The target is a TonB-dependent receptor plug domain-containing protein from Flavobacterium: MRTIIIAIISLLSFSMHSQNRYELQDQGKDKFYLSDFITQMADRKIIKTEPIIVIDGKPYRFQDLEKEKLPLYKNQIEKITLLDREKGIAIYGNFAEGGVVIVTTNKKENSGSHE

The starting binder is a nanobody, numbered sequentially along its chain: QVQLQESGGGLVQAGGSLRLSCAASGRIDRYDFLGWYRQAPGKEREFVATISRTGNTMYADSVKGRFTISRDNAKNTVYLQMNSLKPEDTAVYYCAAIKLTPGDNPLGQLYLNIYWGQGTQVTVSS

The two are predicted to dock like this:
Amino acid sequence: MRTIIIAIISLLSFSMHSQNRYELQDQGKDKFYLSDFITQMADRKIIKTEPIIVIDGKPYRFQDLEKEKLPLYKNQIEKITLLDREKGIAIYGNFAEGGVVIVTTNKKENSGSHE
Amino acid sequence: QVQLQESGGGLVQAGGSLRLSCAASGRIDRYDFLGWYRQAPGKEREFVATISRTGNTMYADSVKGRFTISRDNAKNTVYLQMNSLKPEDTAVYYCAAIKLTPGDNPLGQLYLNIYWGQGTQVTVSS
């Protein structure tokens, strides 16, 4: 019985971890900012639920985000634009079956403090 | 608008290398993406590699680690270095330039324009 209980807890932990691949680095509710936006756009049929995220030209596939959060904070986001499935496929092939979410950052992390 | 012409294709033995070039009639630094695509006989055109304006790349799983996309803005040229070639890489290879433009669109969707080259044949013999 103890082994079964441990296995169930472990399975629940993995399931919860994999539910929200589009979480930001923020704490609290802000970490869901992008995933909520993706859900809203998928409900409107603009994209699907598993788009490629492109941050300042760098692509992140849905599969790349299985274990790691996006390297992005909510306050870094200056603009979000979209490509639907057909346009995304033209750029990234079948990786973009869910469309593309393009994020432009405000680049504040490169203010040149000592460099 | 931009005219693209591929070169560097040919016949090569399996395990060999080829370098494709794509010469543009105008500045390539004005496009959001540059890419390589391929079409084998009886198949649809498929994605091979892209490079963004900022130099970020993405590769199809079948070519990752063997192929390298690069660009030279001064020469208005895009390259595809193909190493460890396999017979499955046999196809016509197409260069493309992609420009995203804002539309008068309430949902922030972009318009996309693709400019294709004419293609160059790559044949990998076993």

All structures and effects on binding described here come from computational prediction and are plausible estimates, not measurements.

The first design changes L to E at position 112, in the binder's CDR3, where leucine rests against K87 and I91 in a helical part of the target. It is a far poorer predicted binder than the start, which remains the reference. Glutamate still meets K87 but loses I91, suggesting that a nearby positive charge cannot make up for the missing hydrophobic contact.

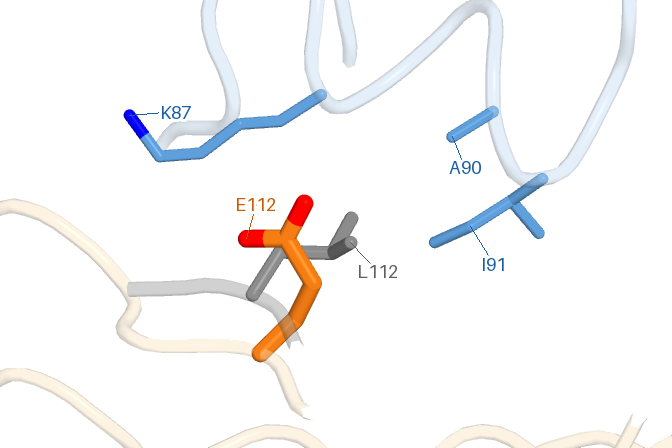
L (gray) to E (orange) at position 112, with target K87, A90 and I91 in blue. The close-ups each come from a single predicted structure, whose polar contacts are dashed; a bond that most other predictions lack is treated as absent in the text.

Also in CDR3, L to Y at position 100 replaces a side chain that touches L83 on a target strand. The result is a poorer predicted binder. Tyrosine keeps L83 and reaches target I102 as well, so the ring may fit less comfortably despite touching more.

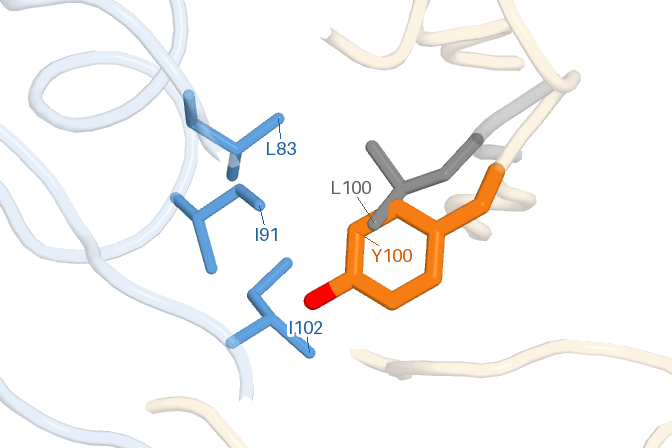
L to Y at position 100, beside target L83, I91 and I102.

The substitution L to W at position 107 enlarges a CDR3 residue lying against the target's loop residue I46. This design is a poorer predicted binder than the reference. Tryptophan touches both I46 and target L82, but binder G108 loses its backbone hydrogen bond to L82, and binder Q109 leaves I46. The bulky ring probably displaces its neighbours.

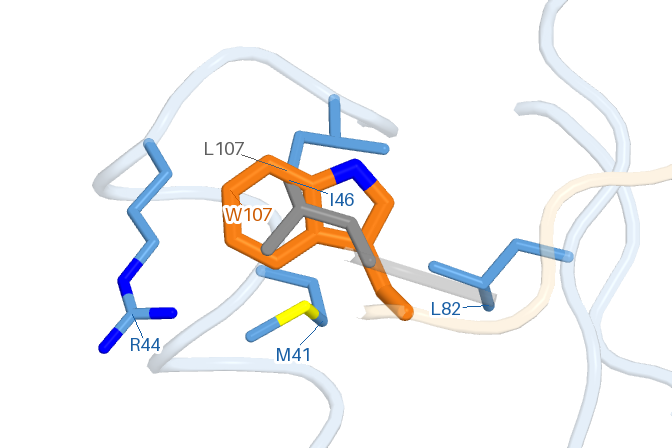
L to W at position 107, with target M41, R44, I46 and L82.

With L to W at position 112, a large aromatic group replaces the leucine that meets target K87 and I91. A much poorer predicted binder results. No reliable bound arrangement emerges, so the new contacts are unknown, although crowding against the helix is a plausible cause.

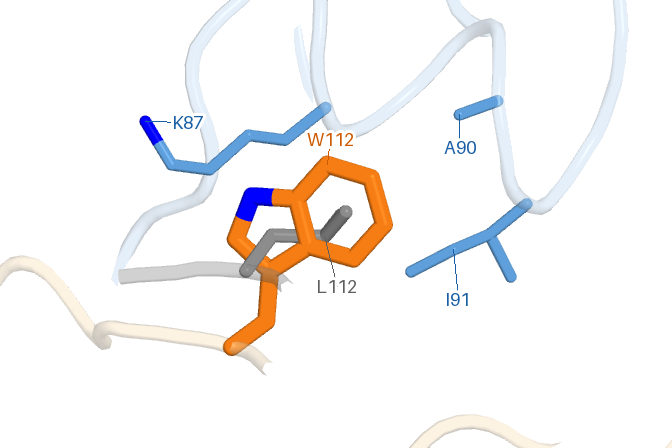
L to W at position 112, near target K87, A90 and I91.

In CDR2, T to M at position 50 lengthens a residue that also contacts target I91. The design is a poorer predicted binder. Methionine settles against target Y92 instead, and binder Q109 loses touch with target I46. The short threonine seems better matched to the space beside I91.

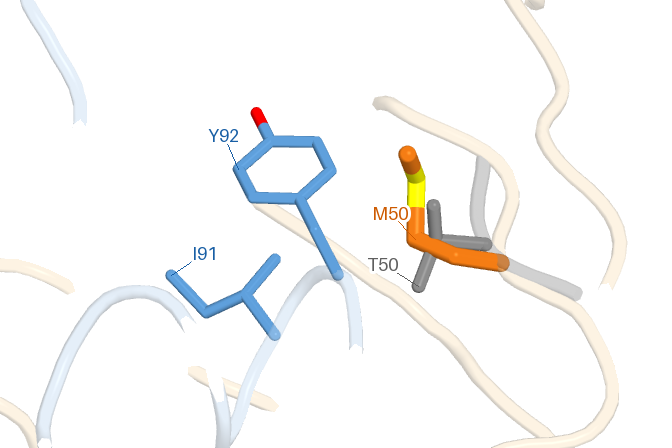
T to M at position 50, with target I91 and Y92.

The next design carries Q to L at position 109, where the CDR3 glutamine leans on target I46. It is a better predicted binder and becomes the reference. Leucine lies against target L82, and a nonpolar side chain likely suits this hydrophobic patch better than an amide does.

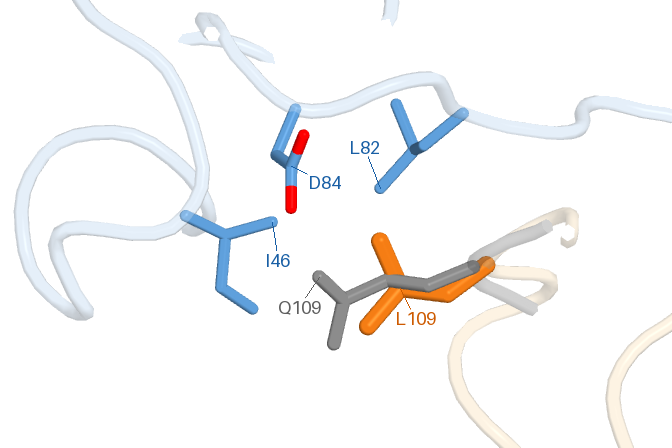
Q to L at position 109, among target I46, L82 and D84.

Next door, L to I at position 110 alters a residue that touches target T81 and L83 and shares a backbone hydrogen bond with L82. Against the new reference, this is a poorer predicted binder. Isoleucine keeps T81 and L83, but binder positions 108 and 110 lose their backbone bonds to L82, and L109 loses its contact there. Branching close to the backbone may disturb the loop's pairing with the target strand.

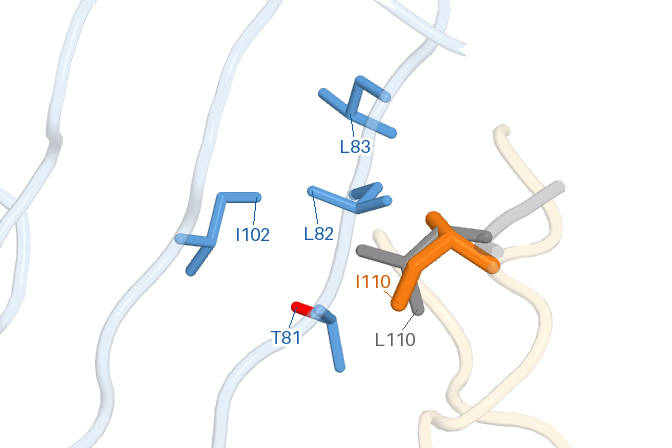
L to I at position 110, with target T81, L82, L83 and I102.

The substitution T to G at position 54 removes a CDR2 side chain that hydrogen-bonds to the backbone of target D56. The design is about as good a predicted binder as the reference, which keeps its threonine. Glycine makes no lasting target contact, so that bond appears to contribute little.

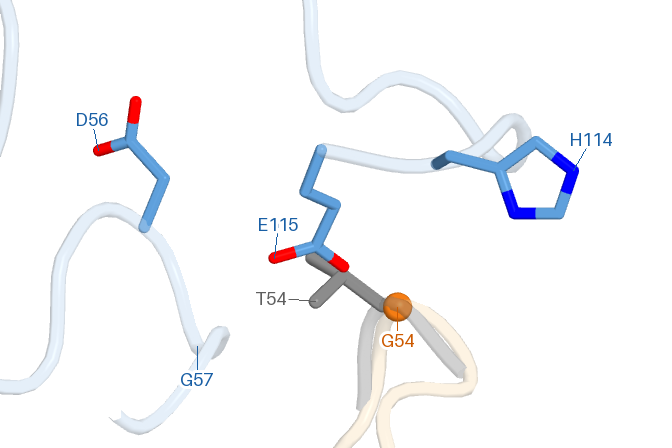
T to G at position 54, near target D56 and G57.

Changing L to G at position 100 takes away the side chain resting on target L83. This makes for a far poorer predicted binder. Glycine has no stable contact with the target, and although binder L112 now reaches L83, it apparently cannot replace the lost hydrophobic packing.

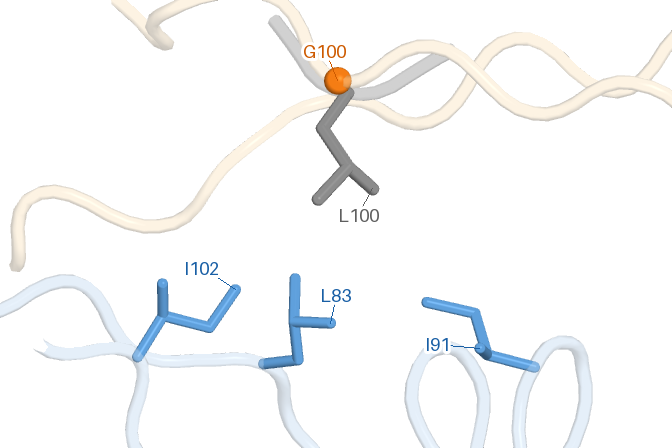
L to G at position 100, with target L83, I91 and I102.

In CDR3, P to D at position 106 replaces a residue with no persistent target contact. The design is a better predicted binder and takes over as the reference, retaining L109. Aspartate does not engage the target either, though binder L107 gains a contact with target R44. The contacts offer no direct explanation, but a change in loop shape or charge may help.

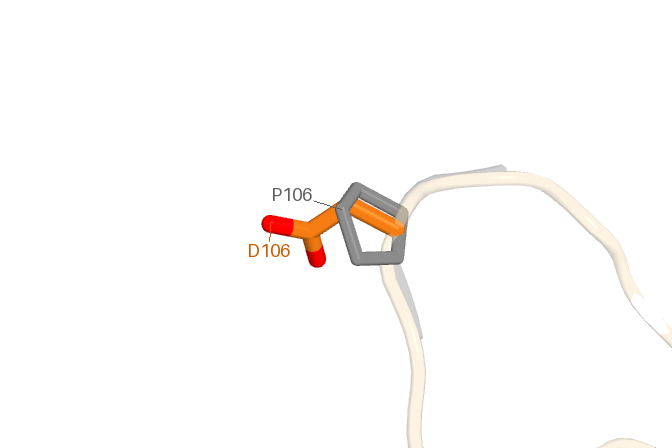
P to D at position 106, with no target residue close enough to draw.

The substitution L to Y at position 110 affects a leucine that now touches target T81 and bonds to the backbone of L82. It yields a much poorer predicted binder. Tyrosine preserves both interactions and adds a hydrogen bond to target K79, while binder S52 loses its bond to the backbone of target G57. Accommodating the ring may shift the binder at a cost to CDR2.

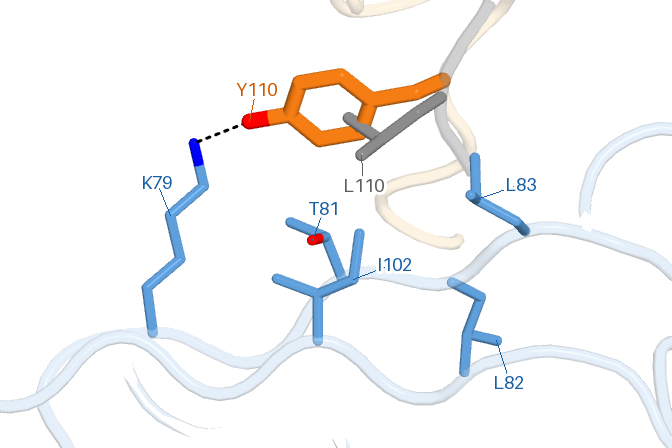
L to Y at position 110, beside target K79, T81, L82 and L83.

With L to W at position 100, the largest side chain replaces the leucine against target L83. This design is a far poorer predicted binder. Like tyrosine, tryptophan touches target L83 and I102, but binder S52 and T54 lose their hydrogen bonds to the target backbone at G57 and D56. Taken with the glycine result, this suggests a site sized for leucine.

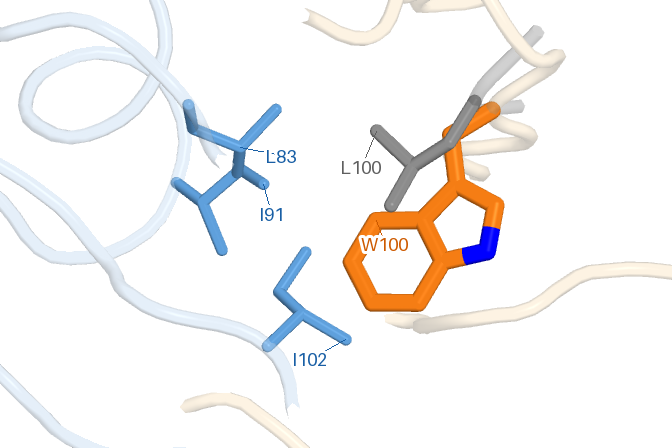
L to W at position 100, facing target L83, I91 and I102.

Another design changes L to F at position 112, where leucine contacts target K87 and I91. A far poorer predicted binder is the outcome. Phenylalanine keeps both and adds target A90, yet binder Y37 and S52 lose their hydrogen bonds to target I91 and G57, and binder L107 parts from target R44. As with tryptophan, the ring is probably too bulky for the binder to seat well.

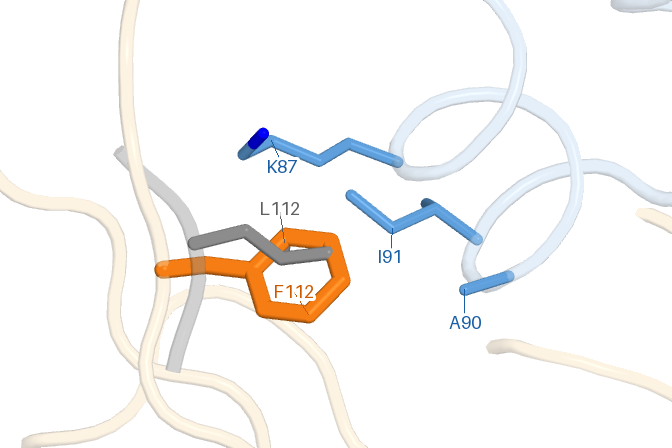
L to F at position 112, with target K87, A90 and I91.

In CDR2, N to G at position 56 removes a side chain that lies against target G57 and K58. This is a better predicted binder and becomes the reference, with D106 and L109 carried along. Glycine only grazes target G57, K58 and P59, and binder K64 no longer sits close to target R61. A more relaxed turn, or less repulsion between those positive charges, could account for the gain.

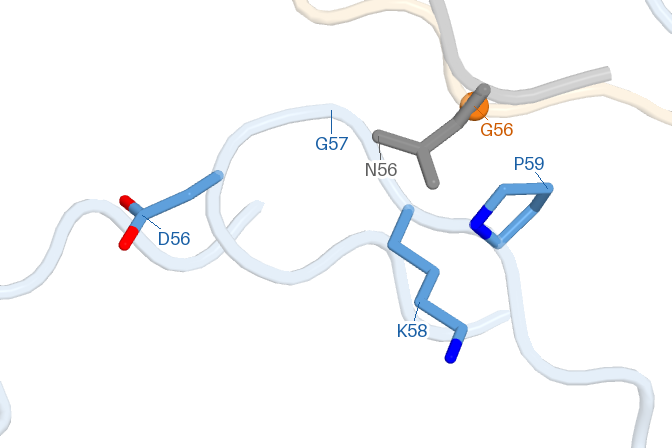
N to G at position 56, near target D56, G57, K58 and P59.

The substitution S to P at position 52 replaces a CDR2 serine that touches target G57 and hydrogen-bonds to its backbone. Relative to the reference, the design is a much poorer predicted binder. Proline still touches G57 but cannot donate the bond. Binder G56 gains a backbone bond to G57, while binder T54 loses its bond to target D56 and binder K64 again approaches target R61. The rigid ring likely reshapes the loop.

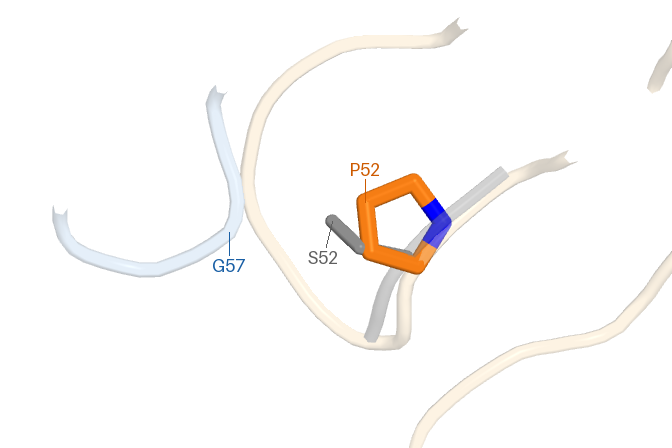
S to P at position 52, beside target G57.

Changing S to R at position 52 puts a long, charged side chain in place of the same serine bonded to target G57. This too is a far poorer predicted binder. Arginine touches G57 but hydrogen-bonds to target Y92 instead. Binder Y37 loses its hold on target I91, binder T50 gains a bond to that residue's backbone, and binder F47 trades target F95 for I91. Both substitutions at this position point to a need for a small hydrogen-bond donor.

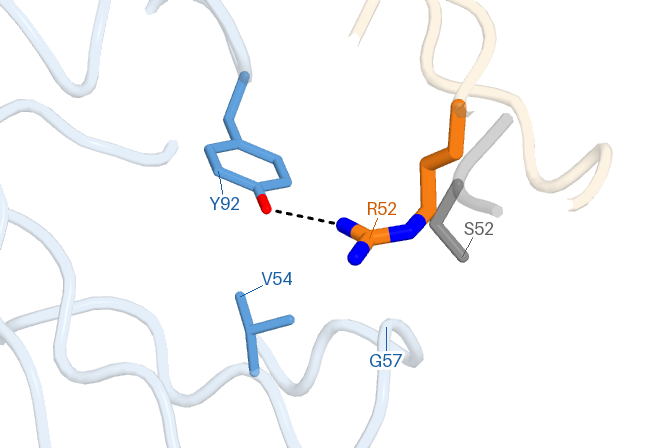
S to R at position 52, with target V54, G57 and Y92.

The best design combines N to G at position 56, P to D at position 106 and Q to L at position 109. It is a far better predicted binder than the start, and its interface is modelled with confidence.

Its sequence is: QVQLQESGGGLVQAGGSLRLSCAASGRIDRYDFLGWYRQAPGKEREFVATISRTGGTMYADSVKGRFTISRDNAKNTVYLQMNSLKPEDTAVYYCAAIKLTPGDNDLGLLYLNIYWGQGTQVTVSS

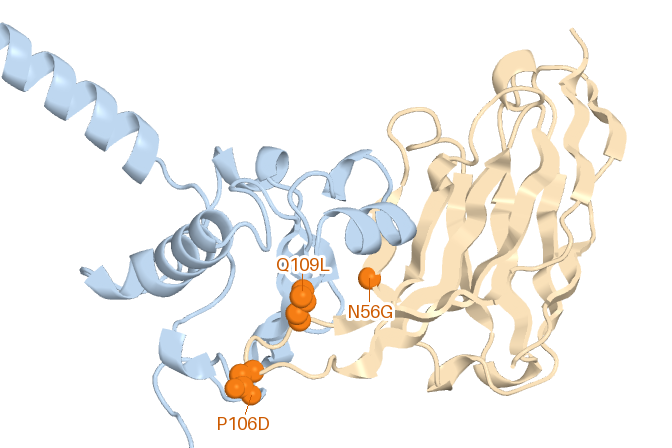
The final complex, with the target pale blue, the binder pale orange and the side chains that differ from the start as orange spheres.

For this target, the predictions favor closely fitted hydrophobic side chains supported by hydrogen bonds to its backbone. Binder F33, Y37, F47, T50, M58, I98 and L112 cover the helical surface around target I91, Y92 and F95, and binder D61 forms a salt bridge with target R61. Of these, only positions 50 and 112 are varied, and they favor threonine and leucine respectively. Along the target strand from T81 to L83, the predictions favor leucine at binder positions 100, 109 and 110, with the backbone bonds from G108 and L110 to target L82 intact and binder L107 against nearby target I46.

In the binder's loops, the predictions also favor serine at 52, glycine at 56 and aspartate at 106, while position 54 tolerates glycine. They disfavor aromatic rings in place of the leucines at 100, 107, 110 and 112, as well as glycine at 100, isoleucine at 110, glutamate at 112, methionine at 50 and proline or arginine at 52. Extra contacts from a larger side chain are not expected to help when they come at the cost of existing hydrogen bonds to the target's backbone.